Substitutions in an antibody Fv against thymidylate kinase

The target is thymidylate kinase (dtmk-1) from Caenorhabditis elegans: MATDQKRGLLIVFEGLDRSGKSTQAKRLVESINKKSTESGDASSSPSAVLQAFPDRSSSIGKLIDQYLRKEIDMDEHALHLLFSADRFSKNQMIRDNIAKGIDVICDRYCYSGVAYSLAKGLPEQWVRSSDVGLPKPDAVLFFDVSPEVAAQRGGFGEERLETATIQQKVAAVMPTLRDDAYWKTVNADGDLDSVEKNVFRIYENLDREKPFESLEKI

The starting Fv, with VH and VL each numbered sequentially, is: VH: QITLKESGPTLVKPTQTLTLTCTVSGFSLSSDGVNWIRQPPGKALEWLGVIYSGGSTRYNAAFMSRLTITKDNSKNQVVLTMNNMDPVDTATYYCARKGYHNWGDYFDYWGQGTLVTVSS VL: DIQMTQSPSSLSASVGDRVTITCKASQSIDKYVAWYQQKPGKAPKLLIYDASNLETGVPDRFSGSGYGTDFTFTISSLQPEDIATYFCQQHNKYPWTFGQGTKLEIK

Predicted structure:
Amino acid sequence: MATDQKRGLLIVFEGLDRSGKSTQAKRLVESINKKSTESGDASSSPSAVLQAFPDRSSSIGKLIDQYLRKEIDMDEHALHLLFSADRFSKNQMIRDNIAKGIDVICDRYCYSGVAYSLAKGLPEQWVRSSDVGLPKPDAVLFFDVSPEVAAQRGGFGEERLETATIQQKVAAVMPTLRDDAYWKTVNADGDLDSVEKNVFRIYENLDREKPFESLEKI
Amino acid sequence: QITLKESGPTLVKPTQTLTLTCTVSGFSLSSDGVNWIRQPPGKALEWLGVIYSGGSTRYNAAFMSRLTITKDNSKNQVVLTMNNMDPVDTATYYCARKGYHNWGDYFDYWGQGTLVTVSS
Amino acid sequence: DIQMTQSPSSLSASVGDRVTITCKASQSIDKYVAWYQQKPGKAPKLLIYDASNLETGVPDRFSGSGYGTDFTFTISSLQPEDIATYFCQQHNKYPWTFGQGTKLEIK
């Protein structure tokens, strides 16, 4: 079984709020699992799982959720480390799924954590270092949406990090984290079905034969 | 205006090491990867390797044992080092920027190229 | 390695003619072919990527199509400045590989 089974892929979805990335992450997981069932692979385990960050259902994630809903305040360095800790709390689970041949689709990852902390003015070298050692994505799908299209999709700034000011700063910072070895830009201006098709094409073409690695820098 | 320019020796003796420098302008090496490609006289282009914006490299297996690509982002320089040159390595050497769009490497801006002749 | 085979190796046509060049991959490369123009003594210039996407600033008389293994590059109305060698390149799998080129001349 292990010698004939290809490893799972770690695929990260990043982008600004209202970019459609969360919807597309869910659609990709559903598509992978649907095609697995149709091919007669009737395992009790899914072929792909969705992992959102922060994980608001975990102990760490519940504290982050209170901050995001404006119920508590905390120091910005403490917050940065808490987001990083939330990701590391899933480190072994991600690695275990990949080893079992299960794809892991992350809705946000360390690139969000770094981008928001840089947008707040925290020291760059310090901010970039805390997530070193996490599993390295096989791809980062960066959802690039025009401001005009993003504005048309609506939404309210109910949470702490949903203001226009923070989003503008994150938009300026996020491209500086790009590594074109494994970052893929997704034009998110199209309708949901056309974007979904392009996302699945990227997924189909990813190489499962290269070694699964850890991040050495961000 | 995006430019790439190759510089280095035009004549190399067999067994010597070739070092070529690609100097870029109009974009940042922290944003876009740079590939090395060569064209032997009268023959098809051959891809040698790439250094990506994050610093990872990939080499054509045919050259991998004698090829190294490095960069210095602050100097806007990418360096190709190729050991144990042979007359069959005579070619015009290009550096080229990796295209923006998503799959694989295609090359949207090229340097003018530099002819390297390998002979006794 | 994926081998890219172009046809024809050379081609002569008149101004205003429609010109077609083909490229065949030794295995499927999905849509991931690029087309380049190289004038004598000059660096290649990207015209098309992803089989059919025109690079910014490239005239719309240039086009491409195809999927899988068979790809076509077309100049809808040949211009005098289009004298060059044209070649394809697959960008699906390492190592990136190039066709041998098609030399285009004006009659």

All structures and binding effects described here are inferred by computation, and none has been measured.

Would tryptophan in place of VH Asn102 strengthen the binder's grip on the target?

Prediction: No, it weakens the grip greatly. In CDR-H3, the asparagine lies against target Lys184 and Thr185 and hydrogen-bonds to both. With tryptophan, the Fv has no reliable placement on the target. A bulky indole may not fit so close to this strand, and the starting design remains the parent sequence.

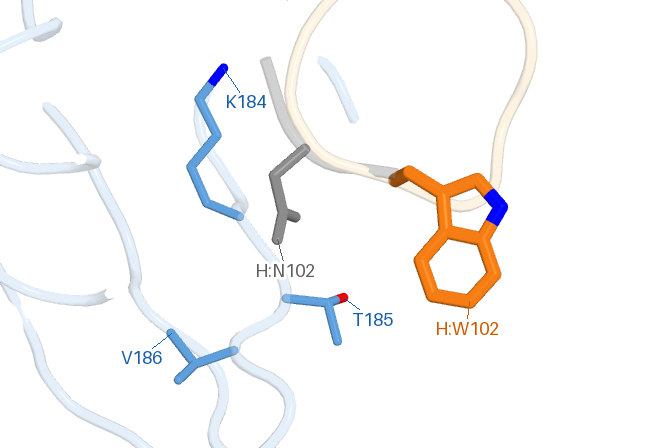
Tryptophan (orange) in place of VH Asn102 (gray), with target Lys184, Thr185 and Val186 (blue). Only one of the repeated predictions is pictured each time, with dashes for its possible hydrogen bonds; the text follows the consensus of the predictions, so the two can differ.

Should we prioritize tryptophan in place of VL Asp30 when choosing which binders to make?

Prediction: Probably not, as binding likely falls. The CDR-L1 aspartate only grazes target Arg201 and Asn205, whereas tryptophan rests against target Arg201 and Glu204. CDR-H3 contacts shift too. VH Tyr100 and His101 gain interactions, but VH Asn102 loses its packing against target Lys184 and its bond to the backbone of target Thr185. The gains may not repay the losses, and the parent sequence stays.

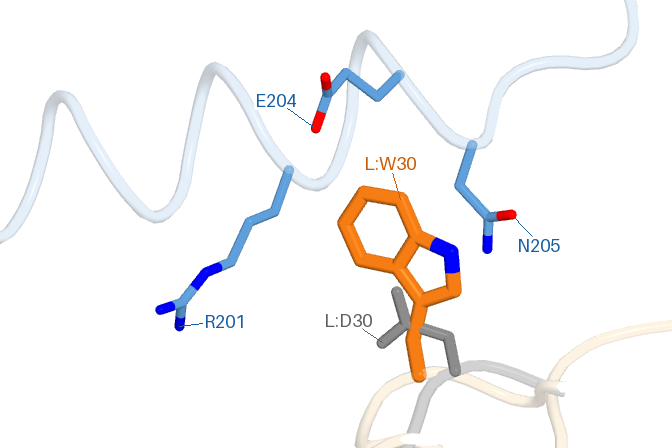
Tryptophan in place of VL Asp30, with target Arg201, Glu204 and Asn205.

So if we introduce asparagine in place of VH Tyr52, does binding go down?

Prediction: Yes, it drops steeply. This CDR-H2 tyrosine lies against Asp180 and Ala181 in a target loop, and the variant yields no trustworthy complex. A small, polar amide presumably cannot replace the broad face of an aromatic ring.

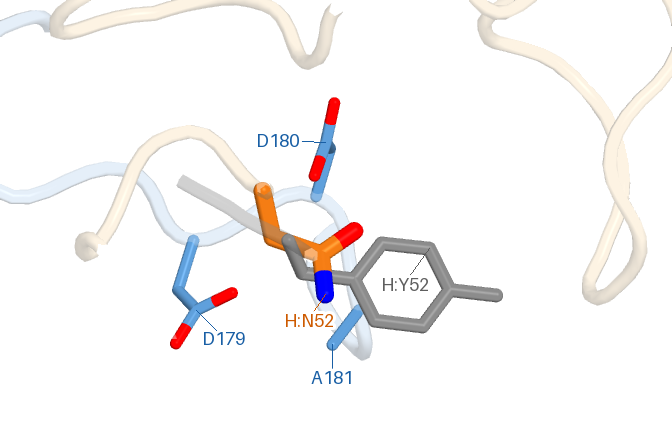
Asparagine in place of VH Tyr52, with target Asp179, Asp180 and Ala181.

With tyrosine in place of VL Asp30, does the binder become less sticky toward the target?

Prediction: No, it becomes stickier. The tyrosine only brushes target Asn205, so its own contacts explain little. The gains lie elsewhere: VL Tyr67 hydrogen-bonds to target Arg201, VL Asn92 hydrogen-bonds to target Asn205, and VH Tyr100 settles against target Arg178. Tyrosine may help seat the Fv in a way the larger tryptophan does not. This variant becomes the parent sequence.

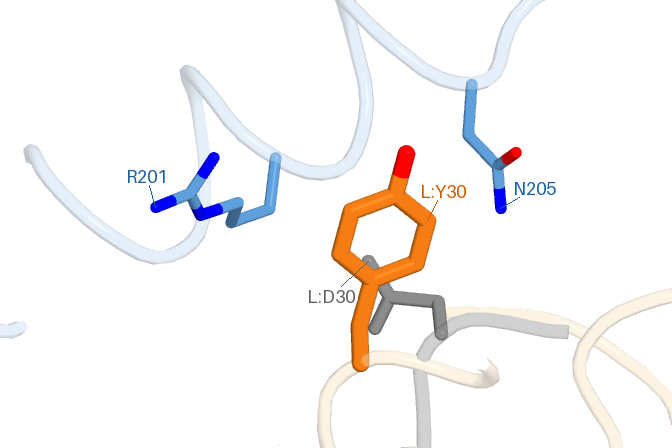
Tyrosine in place of VL Asp30, with target Arg201 and Asn205.

Does tryptophan in place of VH Tyr52 favor or disfavor binding?

Prediction: It strongly disfavors binding. Where tyrosine covers target Asp180 and Ala181, tryptophan leaves the binding mode unresolved. Since both a smaller amide and a larger aromatic fare badly, the site seems to need tyrosine's particular size and shape. Tyrosine stays.

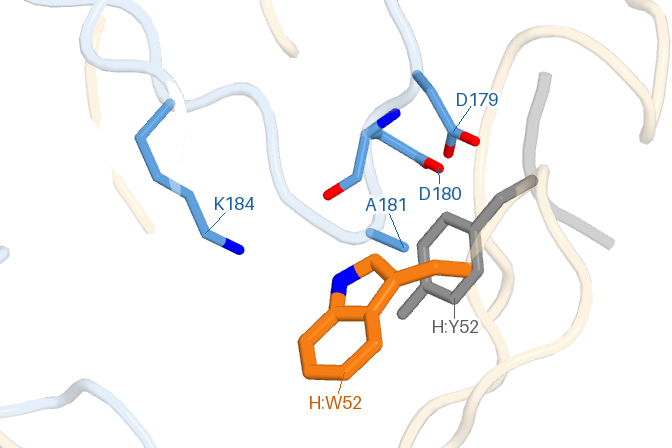
Tryptophan in place of VH Tyr52, with target Asp179, Asp180, Ala181 and Lys184.

Does arginine in place of VH Lys98 reduce the binder's affinity?

Prediction: Yes, by a wide margin. The CDR-H3 lysine sits against target Asp180, a natural partner for a positive side chain. Arginine keeps that charge, yet the Fv cannot be placed with any certainty. Its wide, flat guanidinium group may not fit where lysine's compact amine does, and lysine is retained.

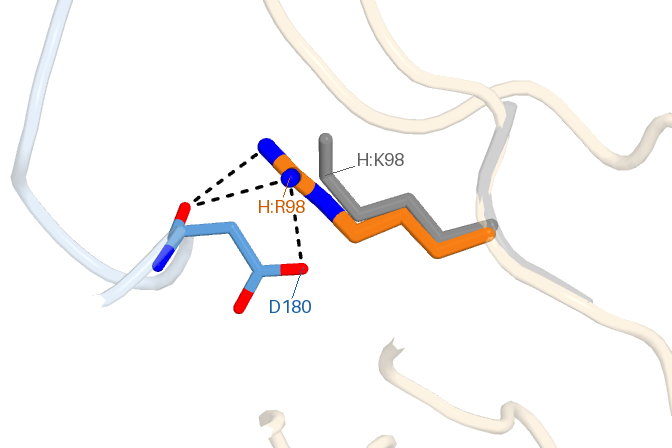
Arginine in place of VH Lys98, with target Asp180 and the parent overlaid on the variant's pose.

Now that the parent sequence carries VL Tyr30, would tryptophan in place of VH Asn102 strengthen the grip?

Prediction: No, it again weakens it severely. In this parent, the asparagine's backbone hydrogen-bonds to the backbone of target Thr185, and tryptophan once more gives no dependable complex. The same result in both backgrounds suggests a local problem, plausibly crowding where the main chains meet.

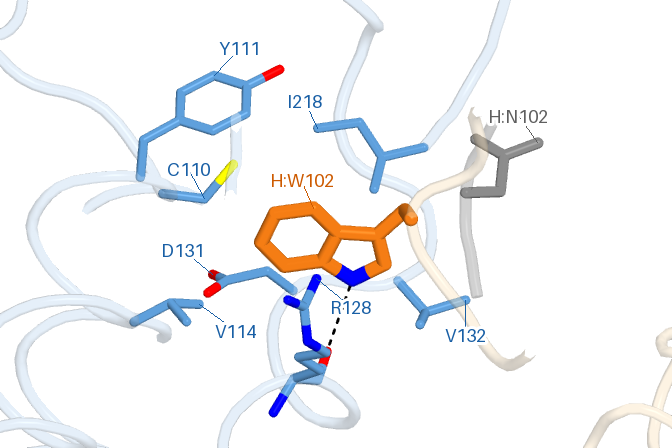
Tryptophan in place of VH Asn102, with target Cys110, Tyr111, Val114, Arg128, Asp131, Val132 and Ile218, and the parent overlaid on the variant's pose.

Should valine in place of VH Asn102 be a priority among the binders we make?

Prediction: No, binding falls sharply. No convincing arrangement emerges to preserve the backbone bond with target Thr185. Valine is much smaller than tryptophan, but it branches right beside the main chain, which may obstruct a close approach or restrict how the loop bends. The variant is set aside.

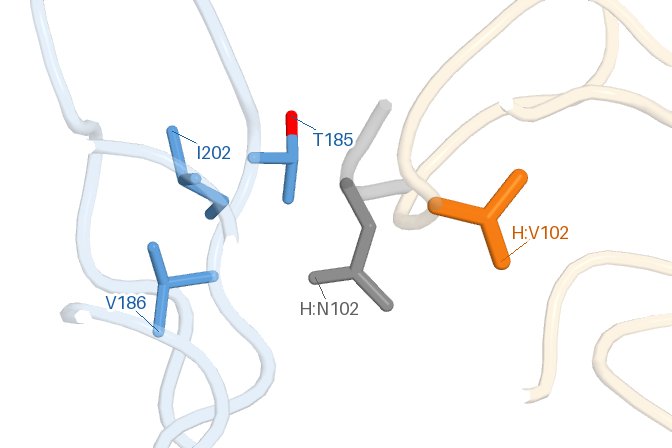
Valine in place of VH Asn102, with target Thr185, Val186 and Ile202.

If we put alanine in place of VH Tyr100, does binding go down?

Prediction: Yes, it drops a long way. In the parent, this CDR-H3 tyrosine hydrogen-bonds to target Asp144, lies against target Arg178 and Thr185, and bonds to that threonine through its backbone. With alanine, the Fv's position becomes uncertain. A methyl group cannot span the target's loop and strands, which probably accounts for the loss, and tyrosine is kept.

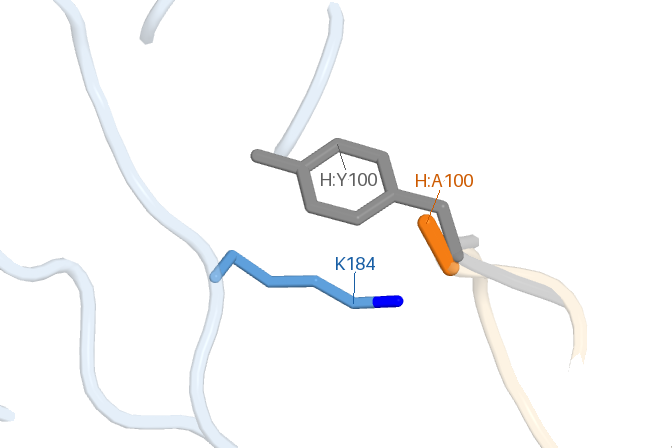
Alanine in place of VH Tyr100, with target Lys184 and the parent overlaid on the variant's pose.

With glycine in place of VH Asn102, is the binder less sticky toward the target?

Prediction: No, it is stickier. Glycine keeps the main-chain hydrogen bond to target Thr185, which needs no side chain. Next door, VH His101 gains a hydrogen bond to target Asp144 and contact with target Thr185 and Asn187. Read alongside tryptophan and valine, this suggests that a minimal, flexible residue lets the loop settle against the strand. Glycine joins VL Tyr30 in the parent sequence.

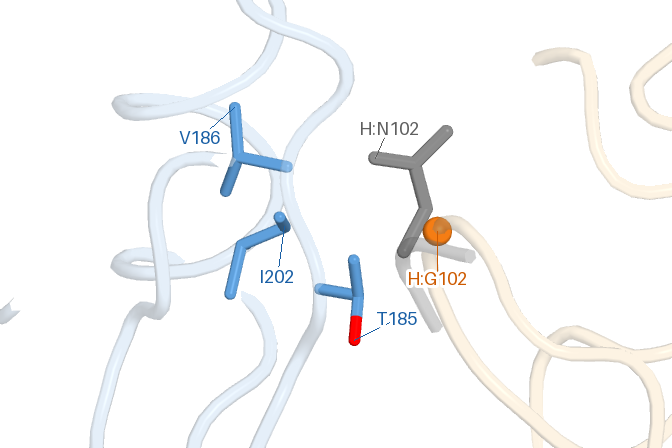
Glycine in place of VH Asn102, with target Thr185, Val186 and Ile202.

Taken together, do tyrosine in place of VH His101 and aspartate in place of VL Ser28 favor or disfavor binding?

Prediction: They strongly favor it. Tyrosine keeps histidine's hydrogen bond to target Asp144 and its contact with target Thr185 and Asn187, and it also presses against that aspartate. In CDR-L1, where serine has no lasting partner, the new carboxylate forms a salt bridge with target Arg201. VL Tyr30 now lies against target Asn198 and hydrogen-bonds to its side chain and backbone, while VL Tyr67 loses its bond to target Arg201.

Fuller packing and charge pairing could each help, but neither substitution is tested alone, so the credit cannot be divided. Both enter the parent sequence.

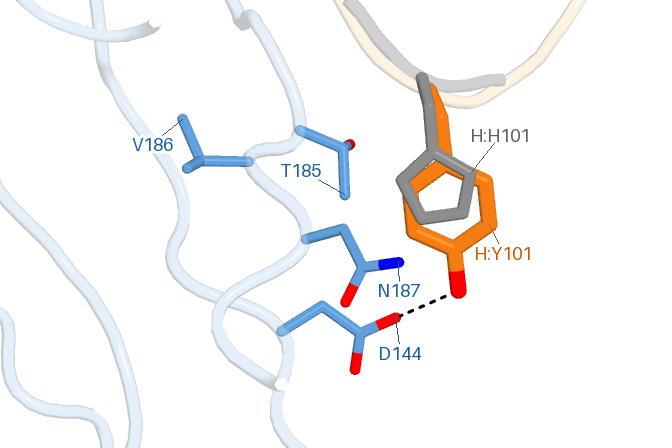
Tyrosine in place of VH His101, with target Asp144, Thr185, Val186 and Asn187.

Does asparagine in place of VH Ser31 reduce affinity for the target?

Prediction: No, it leaves it about as it is. This CDR-H1 position bonds to target Arg178 through its backbone with either residue. Asparagine adds packing against that arginine, but VH Tyr100 loses its backbone bond to target Thr185, and VL Tyr30 loses some contact with target Asn198. These changes may cancel, and the parent sequence keeps serine.

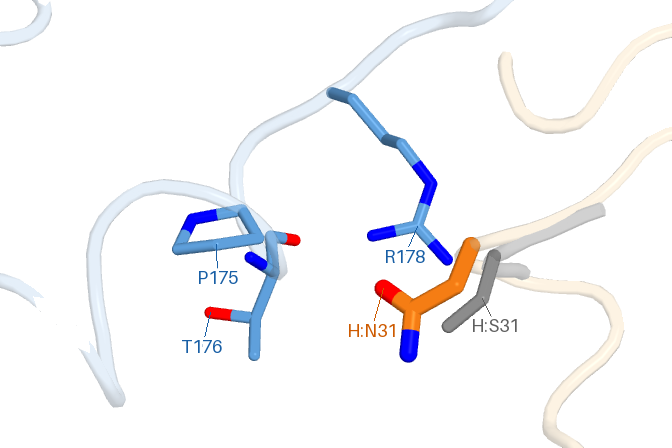
Asparagine in place of VH Ser31, with target Pro175, Thr176 and Arg178.

Would glutamate in place of VH Ser31 tighten the binder's hold?

Prediction: No, it loosens it. The backbone bond to target Arg178 survives, and glutamate reaches target Pro175 and Thr176. The losses elsewhere match those seen with asparagine, so they cannot explain the difference. Perhaps another negative charge is unwelcome in a region that already holds VH Asp32 and target Asp179 and Asp180. Serine stays.

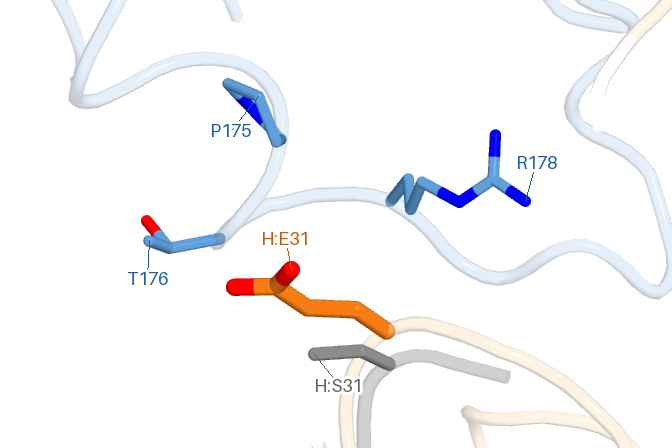
Glutamate in place of VH Ser31, with target Pro175, Thr176 and Arg178.

Should we prioritize a variant with tryptophan in place of VH Ser53 and glutamate in place of VL Tyr30?

Prediction: No, binding falls heavily. In the parent, the CDR-H2 serine hydrogen-bonds to target Asp180 through both its hydroxyl and its backbone, while the tyrosine engages target Asn198 and Arg201. The variant has no credible bound structure. Tryptophan removes a hydroxyl and adds bulk, and glutamate removes a ring, so either or both could be responsible. Neither is carried forward.

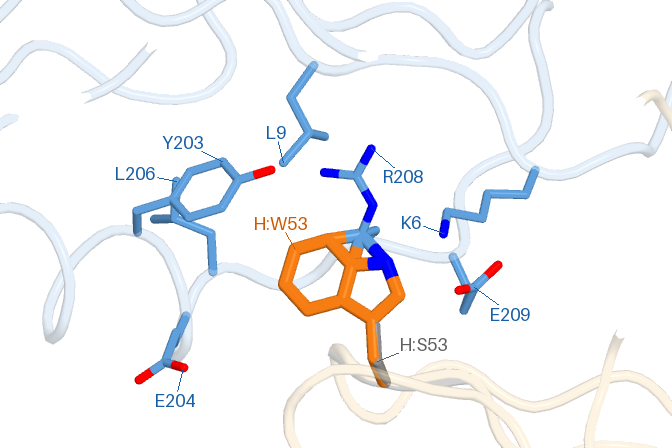
Tryptophan in place of VH Ser53, with target Lys6, Leu9, Tyr203, Glu204, Leu206, Arg208 and Glu209, and the parent overlaid on the variant's pose.

The best design overall carries VH Tyr101 and Gly102 with VL Asp28 and Tyr30. It is predicted to bind far better than the starting Fv, and its interface is modelled with confidence.

Its sequence is: VH: QITLKESGPTLVKPTQTLTLTCTVSGFSLSSDGVNWIRQPPGKALEWLGVIYSGGSTRYNAAFMSRLTITKDNSKNQVVLTMNNMDPVDTATYYCARKGYYGWGDYFDYWGQGTLVTVSS VL: DIQMTQSPSSLSASVGDRVTITCKASQDIYKYVAWYQQKPGKAPKLLIYDASNLETGVPDRFSGSGYGTDFTFTISSLQPEDIATYFCQQHNKYPWTFGQGTKLEIK

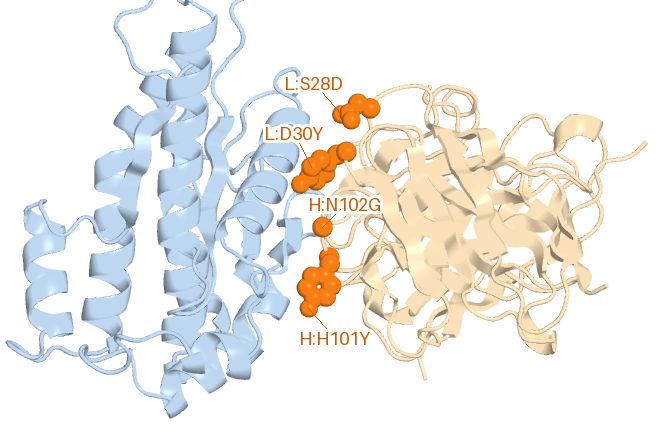
The whole final complex, with the target pale blue, the binder pale orange and the side chains that differ from the start as orange spheres.

What, then, does this target want from a binder? At its loop from Arg178 to Ala181, the predictions favor keeping VH Tyr52 and Lys98 against target Asp180, where even chemically similar replacements fare badly. Small, polar VH Ser53 supplies hydrogen bonds there, and acidic VH Asp32 pairs with target Arg178, although neither is varied alone.

Along the target strands bearing Asp144, Thr185 and Asn187, the predictions favor tyrosines at VH 100 and 101, followed by a glycine that bonds backbone to backbone. VH Trp103, untested here, lays a large hydrophobic surface against target Lys184, Ile202, Asn205 and Leu206. At the target helix, they favor VL Tyr30 beside target Asn198 and an acidic VL 28 opposite target Arg201, bearing in mind that VL Asp28 and VH Tyr101 are supported only as a pair.

The predictions argue against bulky or beta-branched residues at VH 102, removing the ring at VH 100, resizing VH Tyr52, arginine at VH 98 and glutamate at VH 31. They also disfavor combining tryptophan at VH 53 with glutamate at VL 30 and, less certainly, placing tryptophan at VL 30.